The binder covers a surface of protein-glutamine glutaminase from Eubacteriales that is built largely from loops, with adjoining strands and helices. Hydrophobic side chains lie there among exposed backbone groups and charged residues.

Target sequence: MDTIIGIGELGIIKNPGDRLITYALASCVAVTFYCQEPKVAGMIHVALPRKPDHIKDLRRPGYYAATGLPILMKALVSEYGCDLSRTRIHMIGGASSVRGRDVFNIGQRNTKQIKKILNSRGLGFNTDDLGGTLSRTVELELSKGEINICYHLMAV

Starting 67-residue minibinder: MATFRREGDRYVLDINGDRRIFTRAEIDNLLKQGAHYEQEWELSDGTLVFVIVDLRDPTYFEVLKED

Predicted starting complex, target first:
């Protein structure tokens, strides 16, 4: 079964044959978690680094790195029994805006905030697929923990 | 003051009277690619903004303004 993780969402899968899929990672960053034992995978599609003070409703718990990433990590540990120090973690996305001069640096700001959170917990992570100017689609399948990335020109 | 609303088969993003209308073709393309849109946008008064919208949930969007 495929679980679609939209912008600002997060999810966890544990059934054999299941996949986590997220689309259109431009300036957004996906963070993936693959735990071999117990066999569990998680994914978050981060849109922005931190929640603005005027936002009161977090209907999408994964929208902001500073609040959403801790929520996903806590769920993996507390509800699923994952040891994050033995969990394979990837950061994917964080592209520059090609429609302008990238004045807002959203991709870089997302990347920096996520790295800060993971580093503060002493966790290792892969960064091979950060940056650039292409949009990405990410699939993480549970059986072997394989990640597949497709690259696209950014949508109009 | 920003709004993002569905108007018939189109979506309209309005920031202080500056409007971005998403055509049927743009909506169809974005839906194939994961249904969200982001762009740096220069408003008519020269203000630069960064916009994130989700075409599947038009009640939730973000607008960031250059300092």
């Amino acid at each position: 079964m495929d679980t679609i993780i939209g912008i600002g969402e997060l999810g966890i899968i544990k059934n054999p044959g299941d996949r986590l899929i997220t689309y259109a990672l431009a300036s957004c960053v996906a963070v993936t978690f693959y735990c071999q034992e117990p066999k569990v995978a998680g994914m978050i599609h981060v849109a922005l680094p931190r929640k603005p003070d005027h936002i009161k409703d977090l209907r999408r718990p994964g929208y902001y790195a500073a609040t959403g990433l801790p929520i996903l990590m806590k769920a993996l540990v507390s509800e699923y029994g994952c040891d994050l120090s033995r969990t394979r973690i990837h950061m994917i996305g964080g592209a520059s805006s090609v429609r302008g001069r990238d004045v807002f640096n959203i991709g870089q700001r997302n990347t920096k905030q996520i790295k800060k959170i993971l580093n503060s917990r002493g966790l290792g992570f892969n960064t091979d697929d950060l940056g650039g100017t292409l949009s990405r689609t990410v699939e993480l399948e549970l059986s072997k923990g394989e990640i597949n990335i497709c690259y696209h020109l950014m949508a109009v | 003051m920003a709004t993002f609303r569905r108007e018939g088969d189109r979506y309209v993003l309005d920031i202080n009277g500056d409007r971005r209308i998403f055509t049927r073709a743009e909506i169809d393309n974005l839906l194939k690619q994961g249904a969200h849109y982001e762009q740096e946008w220069e408003l008519s008064d020269g203000t630069l903004v960064f916009v994130i919208v989700d075409l599947r949930d038009p009640t939730y969007f973000e607008v960031l303004k250059e300092d």

All structures and outcomes are computed rather than measured, with changes in binding reflecting how a structure prediction model rates each variant's interface. Each variant is built on and compared with the working design, the best one so far. Mutations always refer to the binder.

## F50W

The binder's Phe50, on strand 5, rests against target Phe104 and Ile106. With F50W, computed binding goes down. The model cannot place this variant with confidence, so its contacts are unknown, but the larger indole may not fit. Phe50 stays.

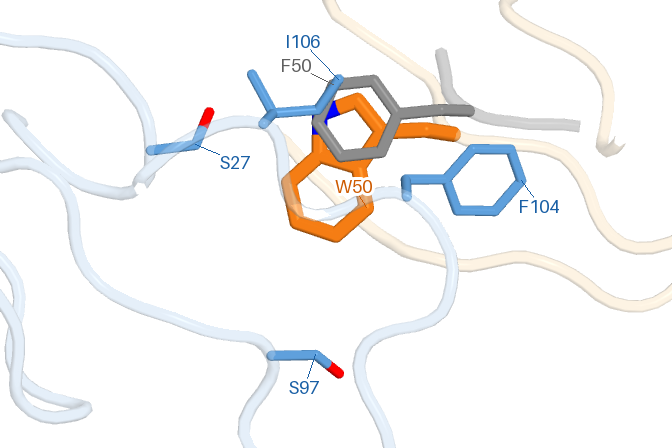
F50W beside target Phe104 and Ile106, with the old side chain gray, the new one orange and target residues blue. Only one of the repeated predictions is pictured each time, with dashes for its possible hydrogen bonds; a bond that most other predictions lack is treated as absent in the text.

## R20F

R20F replaces a strand 3 arginine that only grazes target Val156. Computed binding is essentially unchanged. The phenylalanine finds no lasting partner, suggesting a peripheral position, and is not adopted.

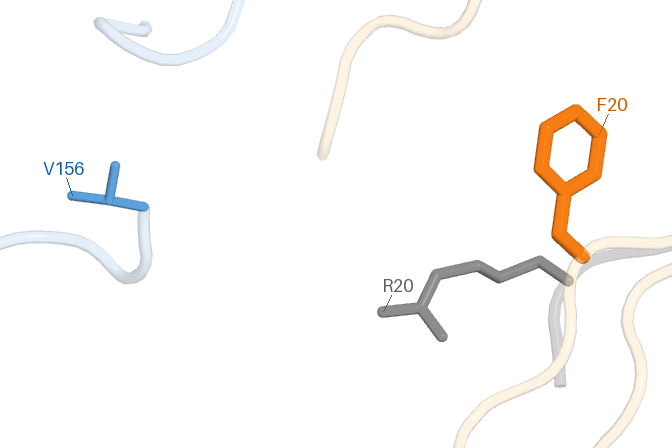
R20F near target Val156.

## R20Y

The same arginine, at the edge of target Val156, becomes tyrosine in R20Y. Again computed binding holds level. The hydroxyl brings no stable contact to the ring, and Arg20 remains.

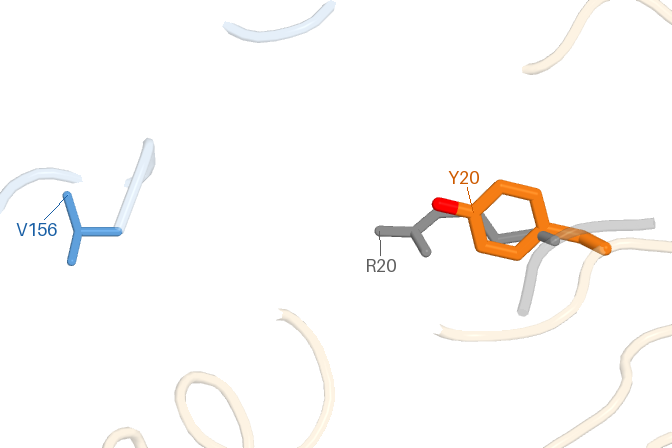
R20Y near target Val156.

## L30I

In helix 1, the binder's Leu30 lies against target Ala155. L30I moves the side chain's branch closer to the backbone, and computed binding goes up sharply. Ile30 has no persistent target contact, although binder Tyr60 now reaches target Arg59. The contacts do not explain so large a gain. L30I enters the working design.

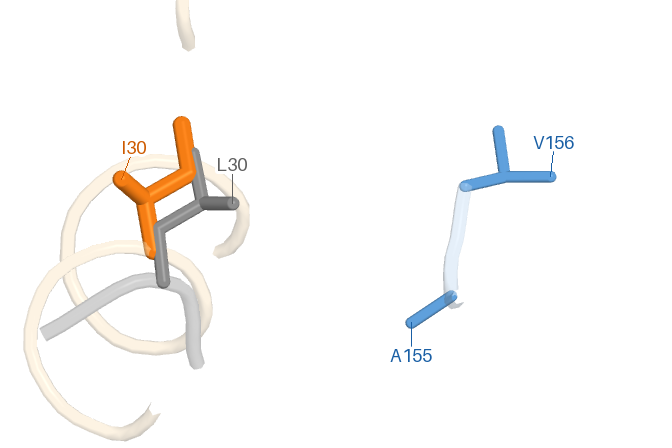
L30I near target Ala155 and Val156.

## E40L

The binder's Glu40, on strand 4, hydrogen-bonds to the backbone of target Arg101, Asp102, Val103 and Phe104, despite the nearby negative charge of Asp102. E40L sends computed binding far down. Leucine touches target Val98 and Phe104 but forms none of these bonds. The loop probably cradles the carboxylate with its backbone NH groups, an arrangement that a hydrocarbon cannot satisfy. Glu40 is retained.

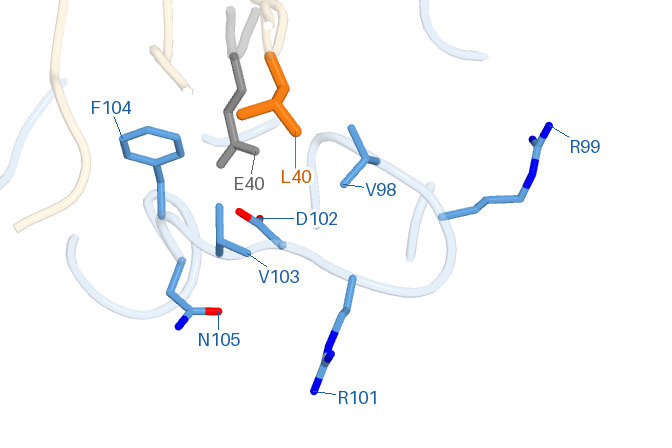
E40L at the target loop from Arg101 to Phe104, with Val98.

## E40I and Y60D

E40I changes the same backbone-bonded glutamate, while Y60D replaces a loop tyrosine lying against target Arg59, Arg60 and Tyr63. Computed binding drops steeply. Ile40, like leucine, touches Val98 and Phe104 without hydrogen bonds, and Asp60 forms salt bridges to both arginines. Losing the carboxylate at position 40 could account for the drop, but the effect of Y60D cannot be separated. Neither is kept.

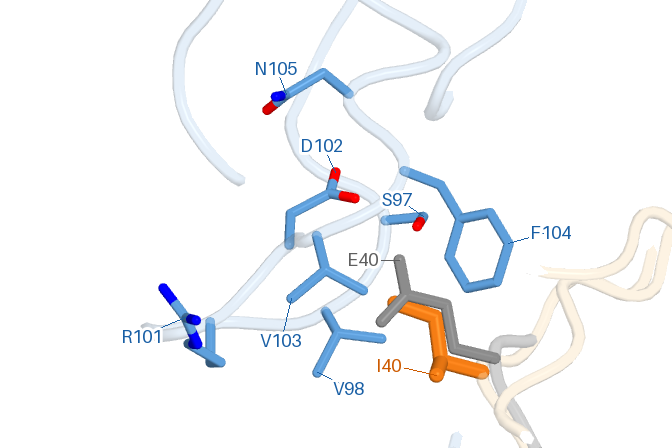
E40I with target Val98 and Arg101 to Phe104.

## E62V and E66P

On strand 6, binder Glu62 contacts target Leu48 and Tyr63 and hydrogen-bonds to Tyr64; Glu66, in the tail, touches target Phe104. With E62V and E66P together, computed binding goes up. Val62 sits against target Leu48 and Ile55, and Pro66 still meets Phe104. Binder Tyr60 takes over the bond to Tyr64 and adds contacts with target Ile55 and Asp57. A small hydrophobe may suit this aliphatic patch better than a charge, though neither mutation can be credited alone. Both are carried forward.

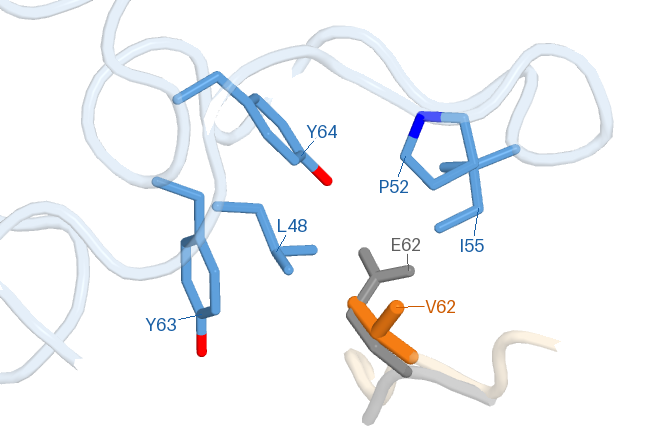
E62V among target Leu48, Ile55, Tyr63 and Tyr64.

## Q33P and L48E

Q33P alters a helix 1 glutamine that brushes target Tyr23, Ala24, Leu153 and Ala155. L48E alters a strand 5 leucine seated on target Val103 and Phe104. The result is a large fall in computed binding. Pro33 only skims Tyr23, Glu48 hardly reaches Phe104, and binder His36 loses its bond to the backbone of target Ala24. A charge on a hydrophobic patch and a proline in a helix are both plausible causes, and both mutations are discarded.

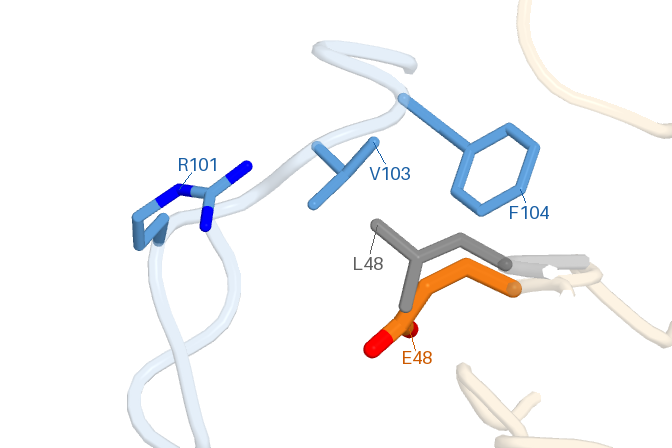
L48E beside target Val103 and Phe104.

## H36F and L64F

Binder His36, on strand 4, touches target Ile7 and Ala24 and bonds to the latter's backbone, while Leu64, on strand 6, contacts target Pro52 and Phe104. Combining H36F and L64F brings computed binding down. Phe36 extends to target Cys28 and His45 but cannot form the hydrogen bond, and Phe64 keeps only a glancing contact with Phe104. Either loss may outweigh the added packing, and the pair is dropped.

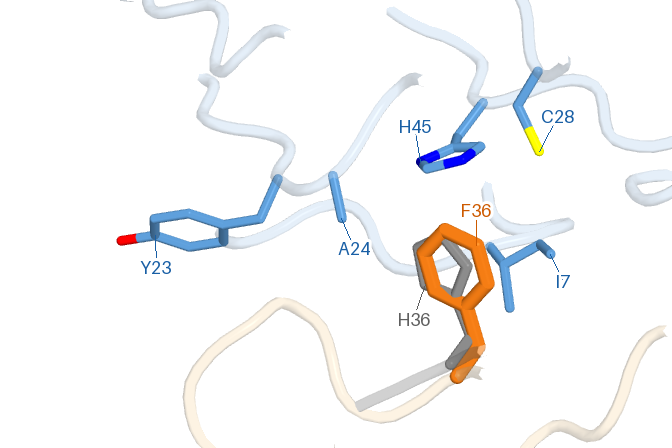
H36F with target Ile7, Ala24, Cys28 and His45.

## Y60W and K65Y

Y60W enlarges the tyrosine that lies across target Ile55, Asp57, Arg60 and Tyr63 and bonds to Tyr64. K65Y replaces a strand 6 lysine at the fringe of target Phe104. Computed binding barely moves. Trp60 keeps only the Tyr63 contact and the Tyr64 bond, which may be the ones that matter most, and Tyr65 remains marginal. The working design is unchanged.

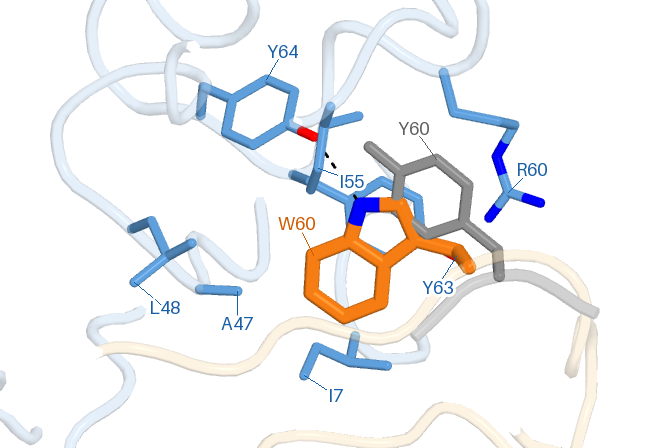
Y60W with target Ile55, Arg60, Tyr63 and Tyr64.

## P66S

The binder's Pro66 leans on target Phe104. After P66S, computed binding goes up. Serine scarcely touches Phe104, while binder Thr59 gains a hydrogen bond to target Arg59. Packing at position 66 thus seems dispensable, although the local contacts do not explain the gain. P66S joins the working design.

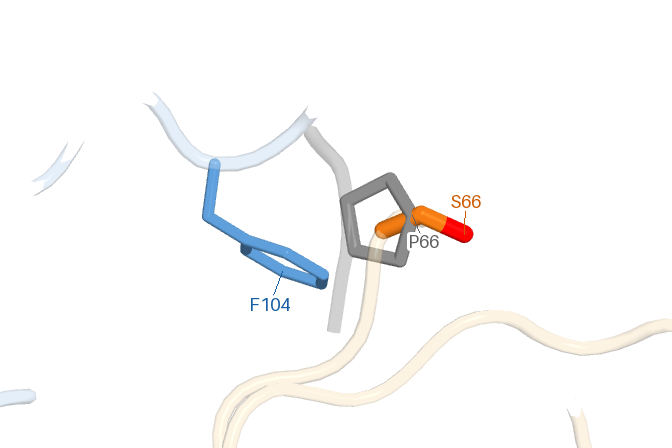
P66S near target Phe104.

## F50V

F50V shrinks the binder side chain that rests on target Phe104 and Ile106. Computed binding goes down by a wide margin. Valine still touches both, but binder Glu38 loses its bond to the backbone of target Ser27. Since tryptophan also fares poorly, the site appears to favor the size and shape of phenylalanine, which stays.

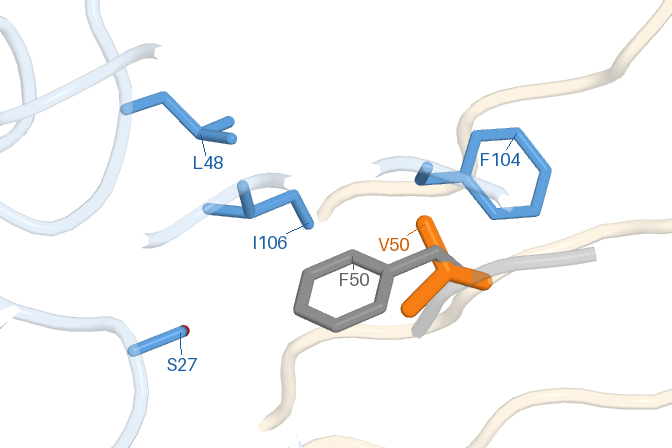
F50V with target Ser27, Phe104 and Ile106.

## Q33F and V62F

Q33F replaces the glutamine skimming target Tyr23 and Ala24, and V62F the valine against target Leu48 and Ile55. Together they take computed binding sharply down. Phe33 remains peripheral, whereas Phe62 spreads to target Tyr63 and Tyr64, and binder Tyr60 loses target Ile55. Crowding is possible, but this variant cannot apportion the loss. Neither mutation is adopted.

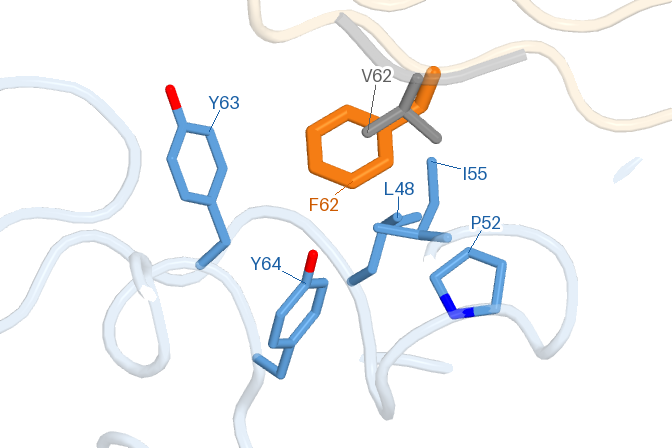
V62F with target Leu48, Ile55, Tyr63 and Tyr64.

## K65R

Binder Lys65 makes only faint contact with target Phe104, and K65R preserves its charge. Computed binding stays about where it was. Arginine is equally marginal, and new contacts elsewhere with target Val156 bring no evident benefit. Lys65 remains.

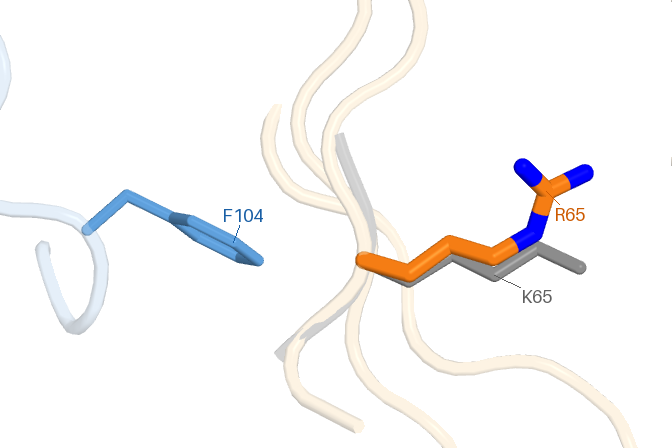
K65R near target Phe104.

## V62F

V62F is now made alone, replacing the valine on target Leu48 and Ile55. Computed binding falls steeply, so this mutation is enough for a large loss without Q33F. The ring again adds target Tyr63 and Tyr64, but binder Asp57 and Thr59 lose their links to target Arg59. Its bulk probably shifts the neighboring binder loop, and Val62 is retained.

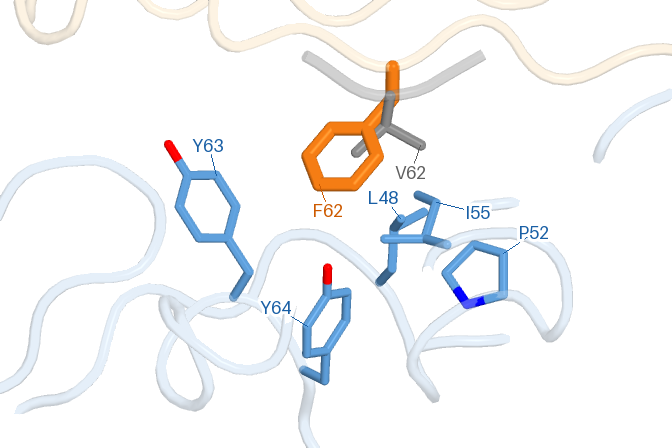
V62F among target Leu48, Pro52, Ile55, Tyr63 and Tyr64.

## L64K

The binder's Leu64 spans target Pro52 and Phe104. With L64K, computed binding goes down heavily. Lysine gives up Pro52 and only brushes Phe104, while binder Tyr60 loses target Ile55 and Asp57. As with the earlier phenylalanine, the contact across both residues disappears, suggesting that leucine's shape and hydrophobicity suit this gap. Leu64 stays.

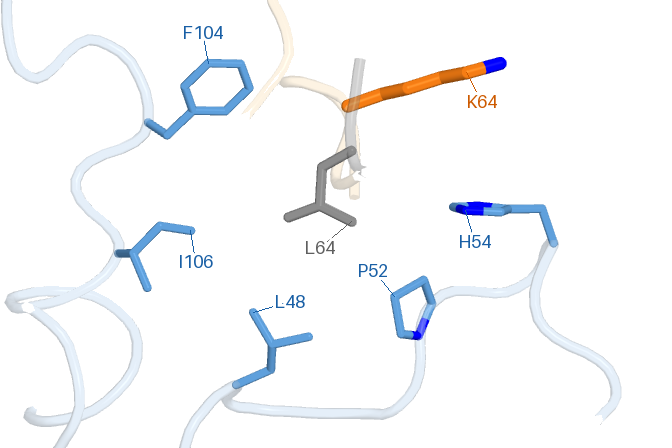
L64K with target Pro52 and Phe104.

## What the target favors

The best design overall carries L30I, E62V and serine in place of the original Glu66. Its computed binding is far above that of the starting design, and its interface is predicted with confidence.

Final sequence: MATFRREGDRYVLDINGDRRIFTRAEIDNILKQGAHYEQEWELSDGTLVFVIVDLRDPTYFVVLKSD

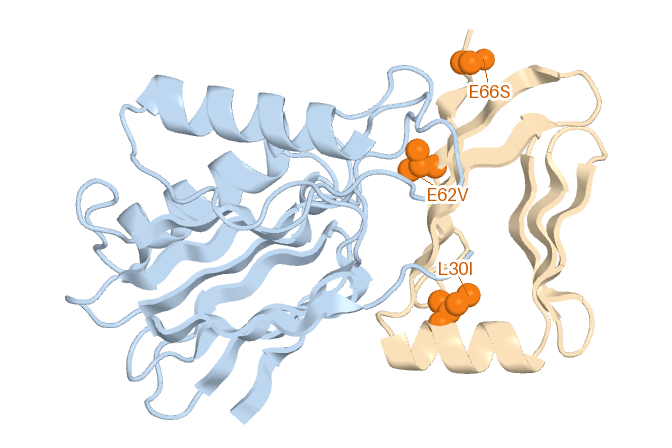
The final complex, with the target pale blue, the binder pale orange and side chains that differ from the start as orange spheres.

The predictions favor a glutamate at binder position 40 to engage the backbone of target Asp102 to Phe104. Around target Phe104 they favor well-fitted hydrophobes: Phe50, Leu64 and, on less direct evidence, Leu48. Against target Leu48 and Ile55, position 62 does best with a compact valine, beside an aromatic residue at 60 that can bond to target Tyr64.

Binder His36 and Glu38 add hydrogen bonds to target Ala24 and Ser27, and binder Asp54 and Asp57 pair with the target's arginines, though none is tested alone. Ile30 and Ser66 are favored for reasons the contacts leave unclear, while positions 20 and 65 tolerate the changes tried.

The predictions argue against aliphatic residues at 40, a larger or smaller side chain at 50, a bulky ring at 62 and charges facing the hydrophobic patch around target Phe104. Touching more target residues is not in itself a sign of stronger predicted binding.